The target is the ICEBs1 excisionase from Bacillota.

Target sequence: MNAKTDDVFVRSAELQEMLGVKRTKAFLIIKQLNKELADKGYITIRGRVPRKYFYERLGIVGAKA

Starting antibody Fv, with its heavy chain (HC) and light chain (LC) each numbered sequentially: VH: QVQLVQSGAEVKKPGSSVKVSCKASGGTLSLLNISWVRQAPGQGLEWMGWIFPVLDKINYAQKFQGRVIITADESSNTAYMELNSLKSEDTAVYYCAKMLGEIDSKTGKLITPGLDIWGQGTMVTVSS VL: DIVLTQTPLSLPVSLGDQASISCRSSQSLVDSYGNTYLHWYLQKPGQSPKLLIYKASNRFSGVPDRFSGSGSGTDFTLKISRVEAEDLGVYFCSQNLVGSPITFGAGTKLELK

The two are predicted to dock like this:
Amino acid sequence: MNAKTDDVFVRSAELQEMLGVKRTKAFLIIKQLNKELADKGYITIRGRVPRKYFYERLGIVGAKA
Amino acid sequence: QVQLVQSGAEVKKPGSSVKVSCKASGGTLSLLNISWVRQAPGQGLEWMGWIFPVLDKINYAQKFQGRVIITADESSNTAYMELNSLKSEDTAVYYCAKMLGEIDSKTGKLITPGLDIWGQGTMVTVSS
Amino acid sequence: DIVLTQTPLSLPVSLGDQASISCRSSQSLVDSYGNTYLHWYLQKPGQSPKLLIYKASNRFSGVPDRFSGSGSGTDFTLKISRVEAEDLGVYFCSQNLVGSPITFGAGTKLELK
Repeated sequence: MNAKTDDVFVRSAELQEMLGVKRTKAFLIIKQLNKELADKGYITIRGRVPRKYFYERLGIVGAKA
Repeated sequence: QVQLVQSGAEVKKPGSSVKVSCKASGGTLSLLNISWVRQAPGQGLEWMGWIFPVLDKINYAQKFQGRVIITADESSNTAYMELNSLKSEDTAVYYCAKMLGEIDSKTGKLITPGLDIWGQGTMVTVSS
Repeated sequence: DIVLTQTPLSLPVSLGDQASISCRSSQSLVDSYGNTYLHWYLQKPGQSPKLLIYKASNRFSGVPDRFSGSGSGTDFTLKISRVEAEDLGVYFCSQNLVGSPITFGAGTKLELK
């Protein structure tokens, strides 16, 4: 078995690589998306965002939260 | 699931400006690459520019450089296109469209191959 | 700017015919990772364009399998295996290779004989 990436969550380092943004911007994006989730009544974890939600808000084809 | 809804038709005089809105739902506008494309009556499609807010990038087609301003308002989840110094040849339907998002499996990076969701279009008529 | 040349500009068909539309690019549309940035759209009268095929050959969600795209580099083809009435309209190819302005072909009108 291989070491696996956190399939459930996207964290700053991965987000920086995906979007080509620096740490500060990546942190702000995660914070914004977690605020959206918190406003919908979901419990959030600081510093990470659910992968399916992140893909959904990027408008990726076939992505579901 | 992303939807783009544009503002209504406008009739303008030459020399004036128009500002067309494009409200996103089902997505986070700052994470979307939004293009503006116009189509004059009986003619093909002409790209005007795009905005990708998360990357702090805007790109204008050379033809429109200096006359077009593309912006995004994250708080209202709305993109805007303003075209200044209108002429009769600017009479067209103006579309906003988002780029399709795909994660490139080789690099892990977001690529945007094509325009998958289009707004309904906004007719702008410039007449004296 | 990258020029896309579509042929034919008008394609009269009977329902049930196979249709084939060509798009030629003035330069390669493939990036260094093998992604091809050539896409096909259908615009029906009075409607917005709709994405049919992206990256030369990938059918977008909800597009019937009678539509197929092929080609590489600079020469691309859209095929409709059996034309139906809802397929009538204007077909555009488009490219969005990174670093270049987005451009469209002039369009091919698919119409009844």

All structures and shifts in binding described here are computed predictions, and none has been checked by experiment.

## Variant 1: LC F60L

LC Phe60, in CDR-L2, rests against target Val61, and F60L replaces its ring with a smaller aliphatic group. Predicted affinity is about the same, so the starting design remains the incumbent, the design to beat. LC Leu60 makes no lasting contact, which suggests that the ring contributes little.

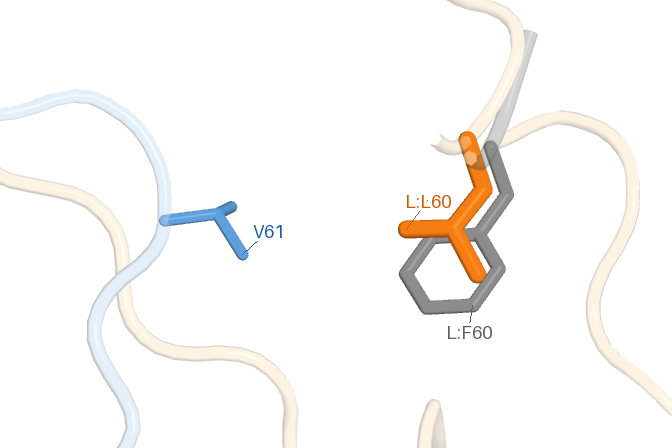
LC F60L beside target Val61, with the old side chain in gray, the new one in orange and the target in blue. These views use one predicted model apiece and draw its polar contacts as dashes; the discussion ignores those that don't recur across predictions.

## Variant 2: HC D116T

HC Asp116, in CDR-H3, only grazes target Gly59 and Val61. D116T is expected to reduce affinity and is dropped. The threonine finds no steady partner, the backbone hydrogen bonds from HC Gly27 and Thr28 to target Arg57 disappear, and LC Phe60 leaves target Val61. The aspartate may therefore act indirectly, by helping to position the loops.

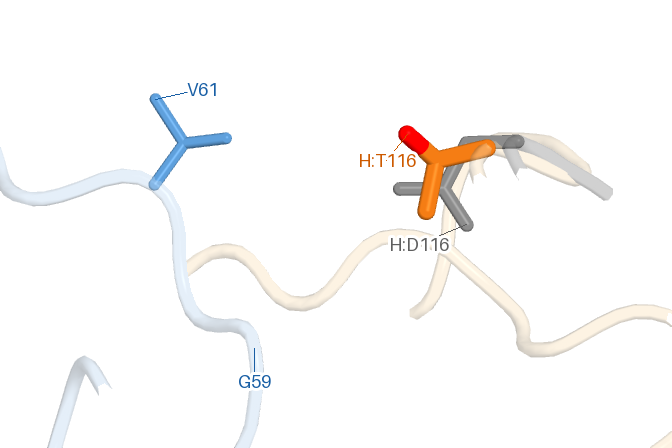
HC D116T near target Gly59 and Val61.

## Variant 3: HC L110D

HC Leu110, in CDR-H3, shares a backbone hydrogen bond with target Met18 and lies against target Leu19 and Leu58. L110D puts a carboxylate there. Expected affinity falls sharply, and the incumbent stays. No reliable bound arrangement emerges, but burying a charge among leucines would probably be costly.

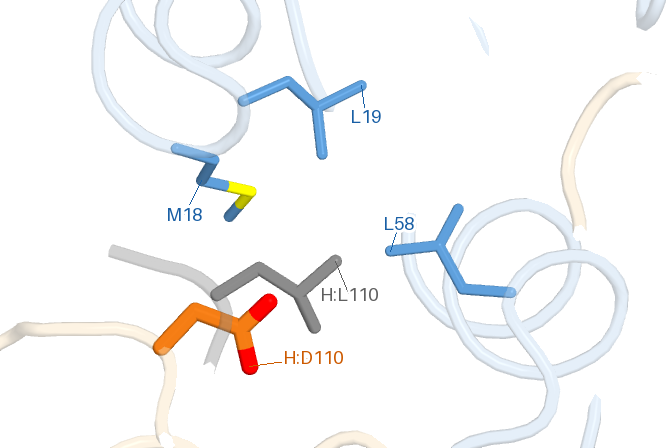
HC L110D, laid onto the incumbent's pose, with target Met18, Leu19 and Leu58.

## Variant 4: HC G26D, S30N and D56I

In CDR-H1, HC Gly26 brushes target Glu56 and Arg57, and HC Ser30 brushes target Gln32. HC Asp56, in CDR-H2, forms a salt bridge with target Lys25. Changing all three leaves predicted affinity essentially level, and none is kept. The salt bridge and backbone bonds to target Arg57 go, while HC Gly101 gains a backbone bond with target Gly59. Gains and losses may offset each other.

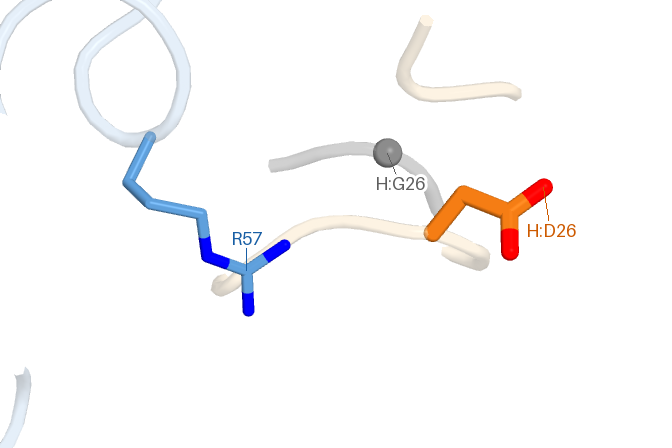
HC G26D beside target Arg57.

## Variant 5: HC L110Q

L110Q places a neutral, polar amide where HC Leu110 meets target Leu19 and Leu58. This is expected to reduce affinity, so leucine stays. The glutamine retains the backbone bond to target Met18 and still touches Leu19, but loses Leu58. Even uncharged polarity seems a poor match for this hydrophobic patch.

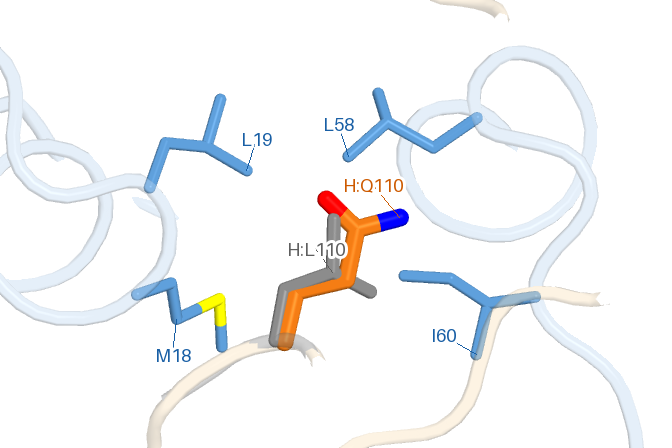
HC L110Q among target Met18, Leu19, Leu58 and Ile60.

## Variant 6: HC G26D, T107R and L110I

HC Gly26 skims target Glu56 and Arg57, HC Thr107 in CDR-H3 skims target Glu17, and HC Leu110 sits on target Leu19 and Leu58. The combination lowers predicted affinity and is set aside. HC Ile110 touches target Met18, Leu19 and Ile60, and HC Arg107 remains peripheral. HC Asp26 gains a backbone bond to target Arg57 as HC Thr28 loses its own. These contacts do not clearly explain the decline.

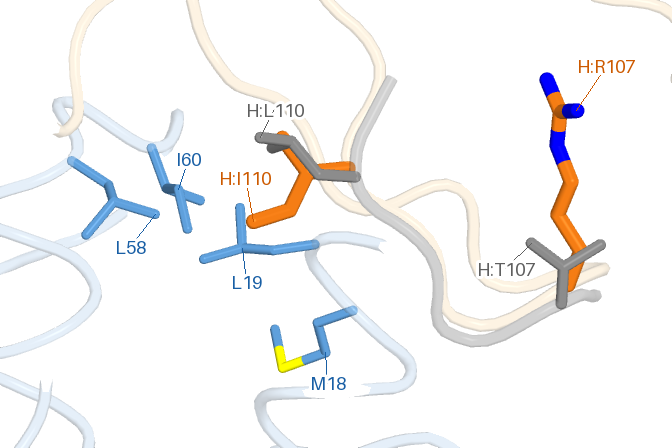
HC L110I and T107R with target Met18, Leu19, Leu58 and Ile60.

## Variant 7: HC G27D, L100I and I103S

The backbone of HC Gly27 bonds to target Arg57. In CDR-H3, HC Leu100 touches target Val61, and HC Ile103 covers target Met18, Tyr55 and Ile60. Together the changes are expected to reduce affinity greatly, and all are discarded. The modelled complex is too uncertain to read. Trading isoleucine for a small, polar serine plausibly removes useful packing, though its effect is not isolated.

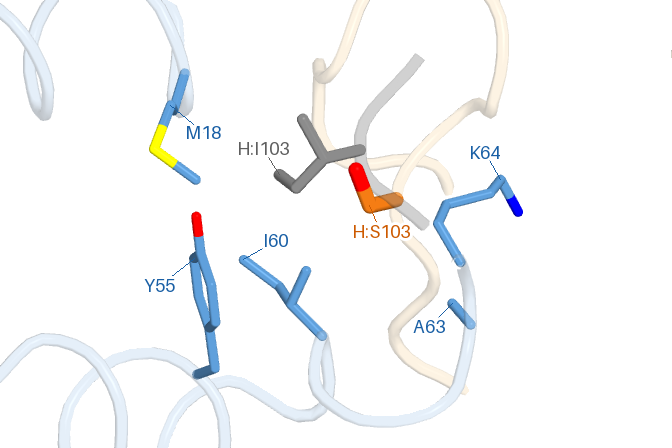
HC I103S with target Met18, Tyr55, Ile60, Ala63 and Lys64.

## Variant 8: HC D116V

D116V makes HC Asp116, at the fringe of target Gly59 and Val61, nonpolar. Weaker binding is predicted, and the aspartate is retained. Valine has no stable contact. New hydrogen bonds appear elsewhere, but HC Gly27 and Thr28 again lose their backbone bonds to target Arg57. Threonine and valine are both neutral and beta-branched, so either lost charge or altered shape could be responsible.

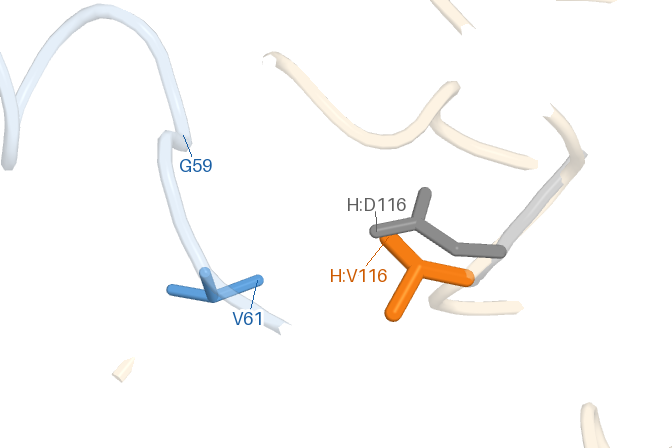
HC D116V near target Gly59 and Val61.

## Variant 9: HC D56R, L100Y and I103F

D56R reverses the charge paired with target Lys25. L100Y and I103F put rings where HC Leu100 meets target Val61 and HC Ile103 meets target Met18, Tyr55 and Ile60. A large loss of affinity is expected, and the incumbent holds. The variant cannot be placed on the target with confidence, so charge repulsion and crowding are only possible explanations.

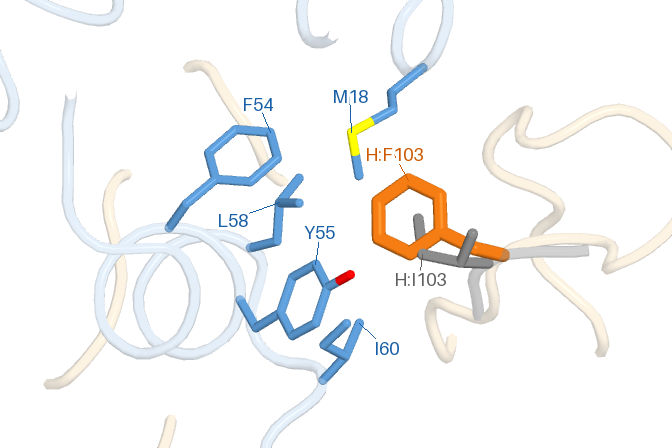
HC I103F with target Met18, Phe54, Tyr55, Leu58 and Ile60.

## Variant 10: HC L31Y

HC Leu31, in CDR-H1, nestles among the target's helical residues Ile29, Leu33, Arg57 and Leu58. L31Y introduces a ring tipped with a hydroxyl. The change is expected to enhance affinity, and this variant becomes the incumbent.

HC Tyr31 keeps the contacts with target Leu33, Arg57 and Leu58 and adds hydrogen bonds to target Gln32 and Glu36. The binder shifts, giving up the backbone bonds to target Arg57 and the bond from HC Thr28 to target Glu36. Tyrosine probably suits this site because it can cover nonpolar surface while reaching polar neighbours.

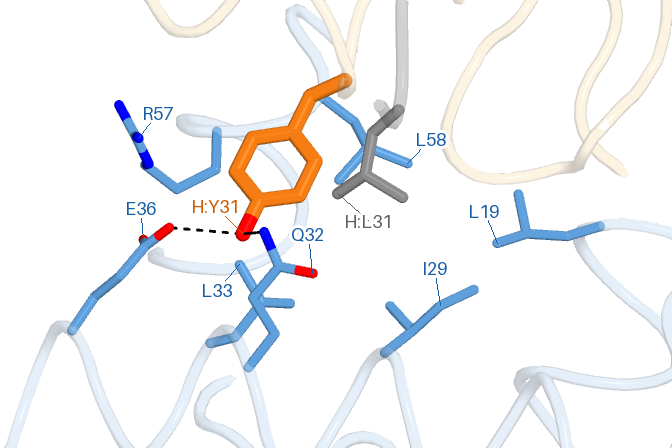
HC L31Y among target Ile29, Gln32, Leu33, Glu36, Arg57 and Leu58.

## Variant 11: HC S30R

HC Ser30 scarcely reaches target Gln32, and S30R supplies a much longer, positive side chain. No appreciable change in affinity is expected, so the variant is not adopted. The arginine lies against target Gln32 and hydrogen-bonds to it, but HC Tyr31 lets go of that same residue. One contact apparently just replaces another.

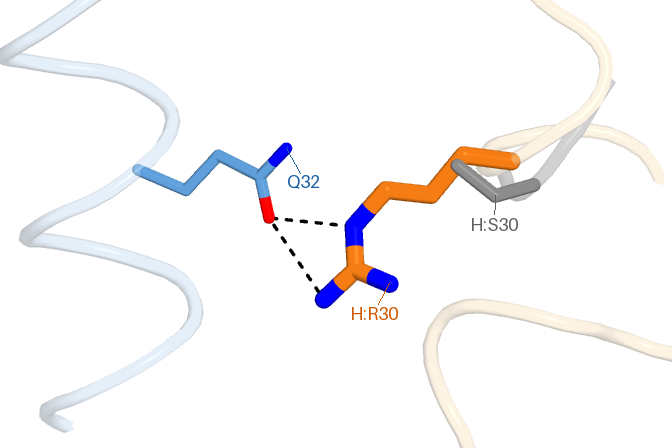
HC S30R beside target Gln32.

## Variant 12: HC G101K

In the incumbent, HC Gly101 of CDR-H3 pairs its backbone with that of target Val61. G101K adds a long, flexible side chain. Predicted affinity rises, and the change joins L31Y in a new incumbent.

The backbone bond survives, while the lysine lies along target Leu58 and Ile60 and hydrogen-bonds to the Leu58 backbone. HC Lys57 also gains a bond to the backbone of target Gly20. The new lysine likely does double duty, packing with its hydrocarbon stem and donating a hydrogen bond with its amine.

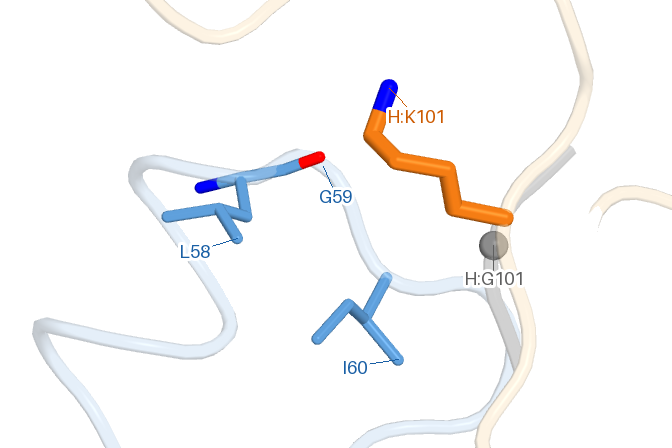
HC G101K with target Leu58, Gly59 and Ile60.

## Variant 13: HC S30R, L55T and G108N

HC Ser30 lightly touches target Gln32, HC Leu55 in CDR-H2 rests on target Leu19 and Val21, and HC Gly108 in CDR-H3 grazes target Met18. This set is expected to enhance affinity, and all three changes pass into the incumbent.

HC Arg30 leans on target Gln32, which loses its hydrogen bond with HC Tyr31. HC Thr55 keeps the leucine's partners, and HC Asn108 reaches target Ala3 and hydrogen-bonds to target Glu14. That added reach is a tempting explanation, since S30R alone made little difference earlier, but no variant separates G108N from L55T.

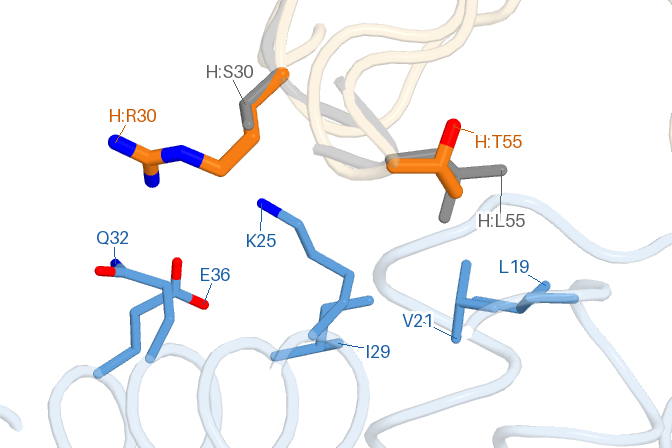
HC L55T and S30R with target Leu19, Val21, Lys25, Ile29, Gln32 and Glu36.

## Variant 14: HC K101R

HC Lys101 contacts target Leu58 and Ile60 and bonds to the backbones of target Leu58 and Val61. K101R preserves its charge. The swap is expected to reduce affinity, so lysine stays. Arginine keeps the Val61 bond and Leu58 packing but loses the Leu58 hydrogen bond and the Ile60 contact. The fit of the side chain evidently matters here, beyond its charge.

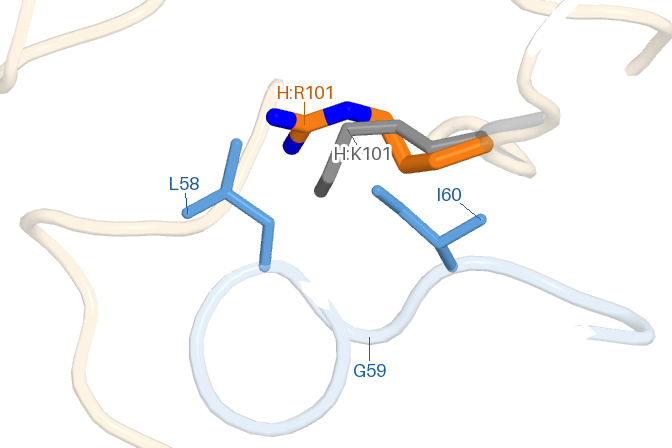
HC K101R with target Leu58, Gly59 and Ile60.

## Variant 15: HC L110M

HC Leu110 now lies against target Leu19 and Ile60, still bonded to the backbone of target Met18. With L110M, expected affinity hardly moves, and the incumbent is unchanged. Methionine keeps the backbone bond and the Leu19 contact, though not Ile60. A flexible, nonpolar side chain of similar size appears acceptable.

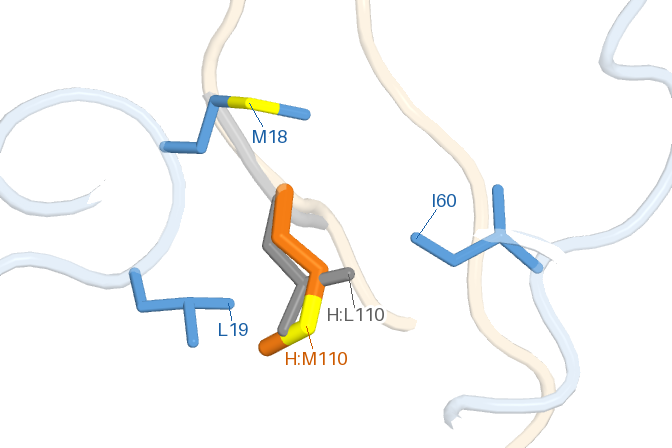
HC L110M with target Met18, Leu19 and Ile60.

## Variant 16: HC R30A, Y31W and L110F

HC Arg30 touches target Gln32, HC Tyr31 bonds to target Glu36 amid Leu33, Arg57 and Leu58, and HC Leu110 meets target Met18, Leu19 and Ile60. Replacing them brings a steep drop in predicted affinity, and nothing is carried forward. HC Ala30 loses touch, HC Trp31 packs without the Glu36 bond, and HC Phe110 lacks the backbone bond to Met18. The missing hydrogen bonds may matter, but the blame cannot be apportioned.

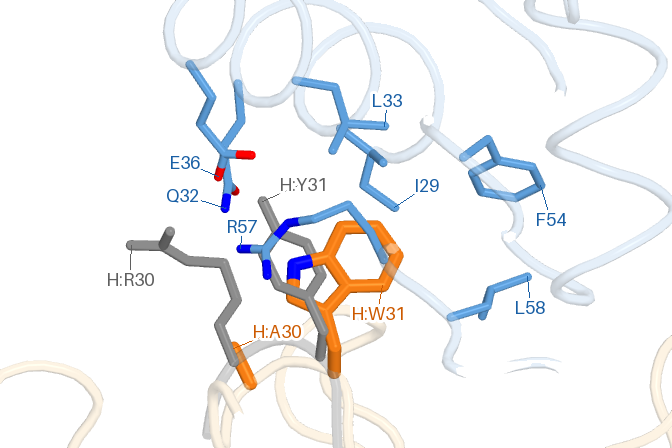
HC Y31W and R30A with target Ile29, Gln32, Leu33, Glu36, Phe54, Arg57 and Leu58.

## Variant 17: HC R30S, Y31F and L110F

R30S shortens the side chain on target Gln32, Y31F removes the hydroxyl facing target Glu36, and L110F enlarges the residue on target Leu19 and Ile60. The variant is expected to reduce affinity severely and is rejected. HC Ser30 has no steady partner. Both phenylalanines pack broadly, yet the bonds to target Glu36 and Met18 are again absent. Extra hydrophobic contact does not seem to compensate.

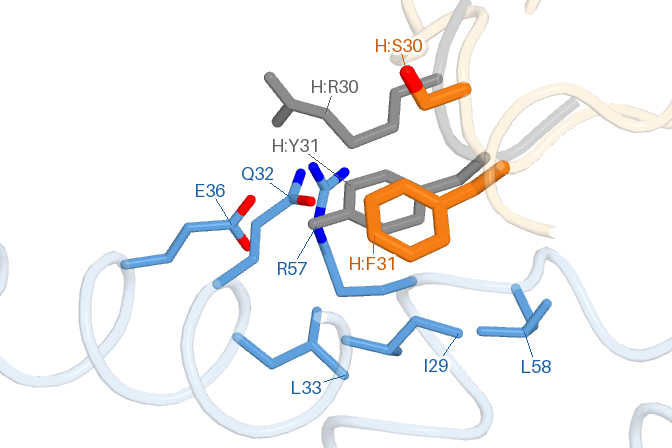
HC Y31F and R30S with target Ile29, Gln32, Leu33, Glu36, Arg57 and Leu58.

## Variant 18: HC F52M, I103V and L110H

HC Phe52, in CDR-H2, brushes target Leu19 and Leu58. HC Ile103 covers target Met18 and Ile60, and HC Leu110 covers target Leu19 and Ile60. Much weaker binding is predicted, so the incumbent stands. HC Met52 stays marginal, HC Val103 keeps its partners and adds target Ala63, and HC His110 gains a further bond to the Met18 backbone but loses Ile60. Polarity at HC 110 is a plausible cause, though the other changes may contribute.

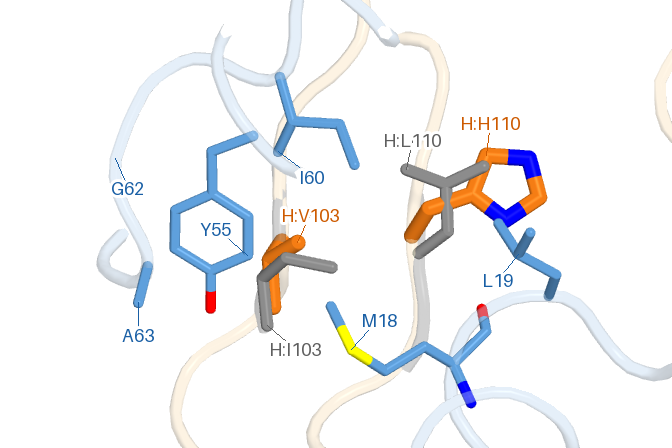
HC I103V and L110H with target Met18, Leu19, Tyr55, Ile60, Gly62 and Ala63.

## The final design

Variant 13 is the best overall, carrying HC S30R, L31Y, L55T, G101K and G108N. Together these are expected to enhance affinity greatly over the start, and the interface is modelled with confidence.

Final sequence: VH: QVQLVQSGAEVKKPGSSVKVSCKASGGTLRYLNISWVRQAPGQGLEWMGWIFPVTDKINYAQKFQGRVIITADESSNTAYMELNSLKSEDTAVYYCAKMLKEIDSKTNKLITPGLDIWGQGTMVTVSS VL: DIVLTQTPLSLPVSLGDQASISCRSSQSLVDSYGNTYLHWYLQKPGQSPKLLIYKASNRFSGVPDRFSGSGSGTDFTLKISRVEAEDLGVYFCSQNLVGSPITFGAGTKLELK

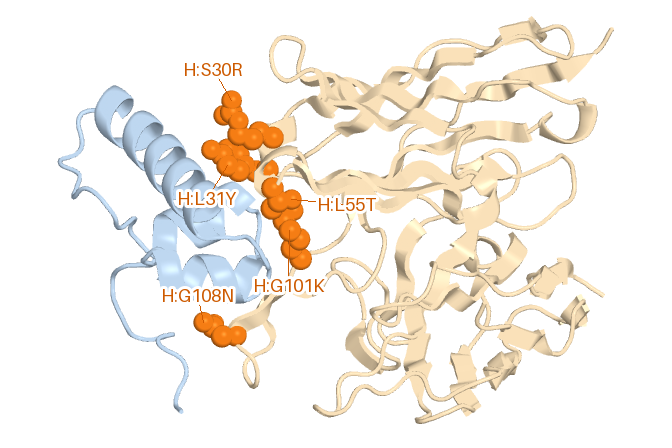
The final complex, with the target in pale blue, the binder in pale orange and the side chains that differ from the start as orange spheres.

## What this target wants

The predictions favor a heavy-chain interface that combines hydrophobic packing with well-placed hydrogen bonds. The clearest preferences are tyrosine at HC 31, spanning target Leu33, Arg57 and Leu58 while bonding to Glu36, and lysine at HC 101, lying along target Leu58 and Ile60 while bonding to the target's backbone. HC 110 favors leucine or methionine against target Leu19, with its backbone paired to target Met18.

HC Arg30, Thr55 and Asn108 are supported only as a group. HC Leu100 and Ile103 supply aliphatic packing on target Val61, Met18 and Ile60, and HC Asp56 pairs with target Lys25, although none of these is tested alone.

The predictions argue against aspartate or glutamine at HC 110, arginine at HC 101, and threonine or valine in place of HC Asp116, despite its slight contact. Combinations that put rings at HC 110, replace HC Tyr31 with other aromatics, or put serine or phenylalanine at HC 103 also fare badly, with less certainty about which change is responsible.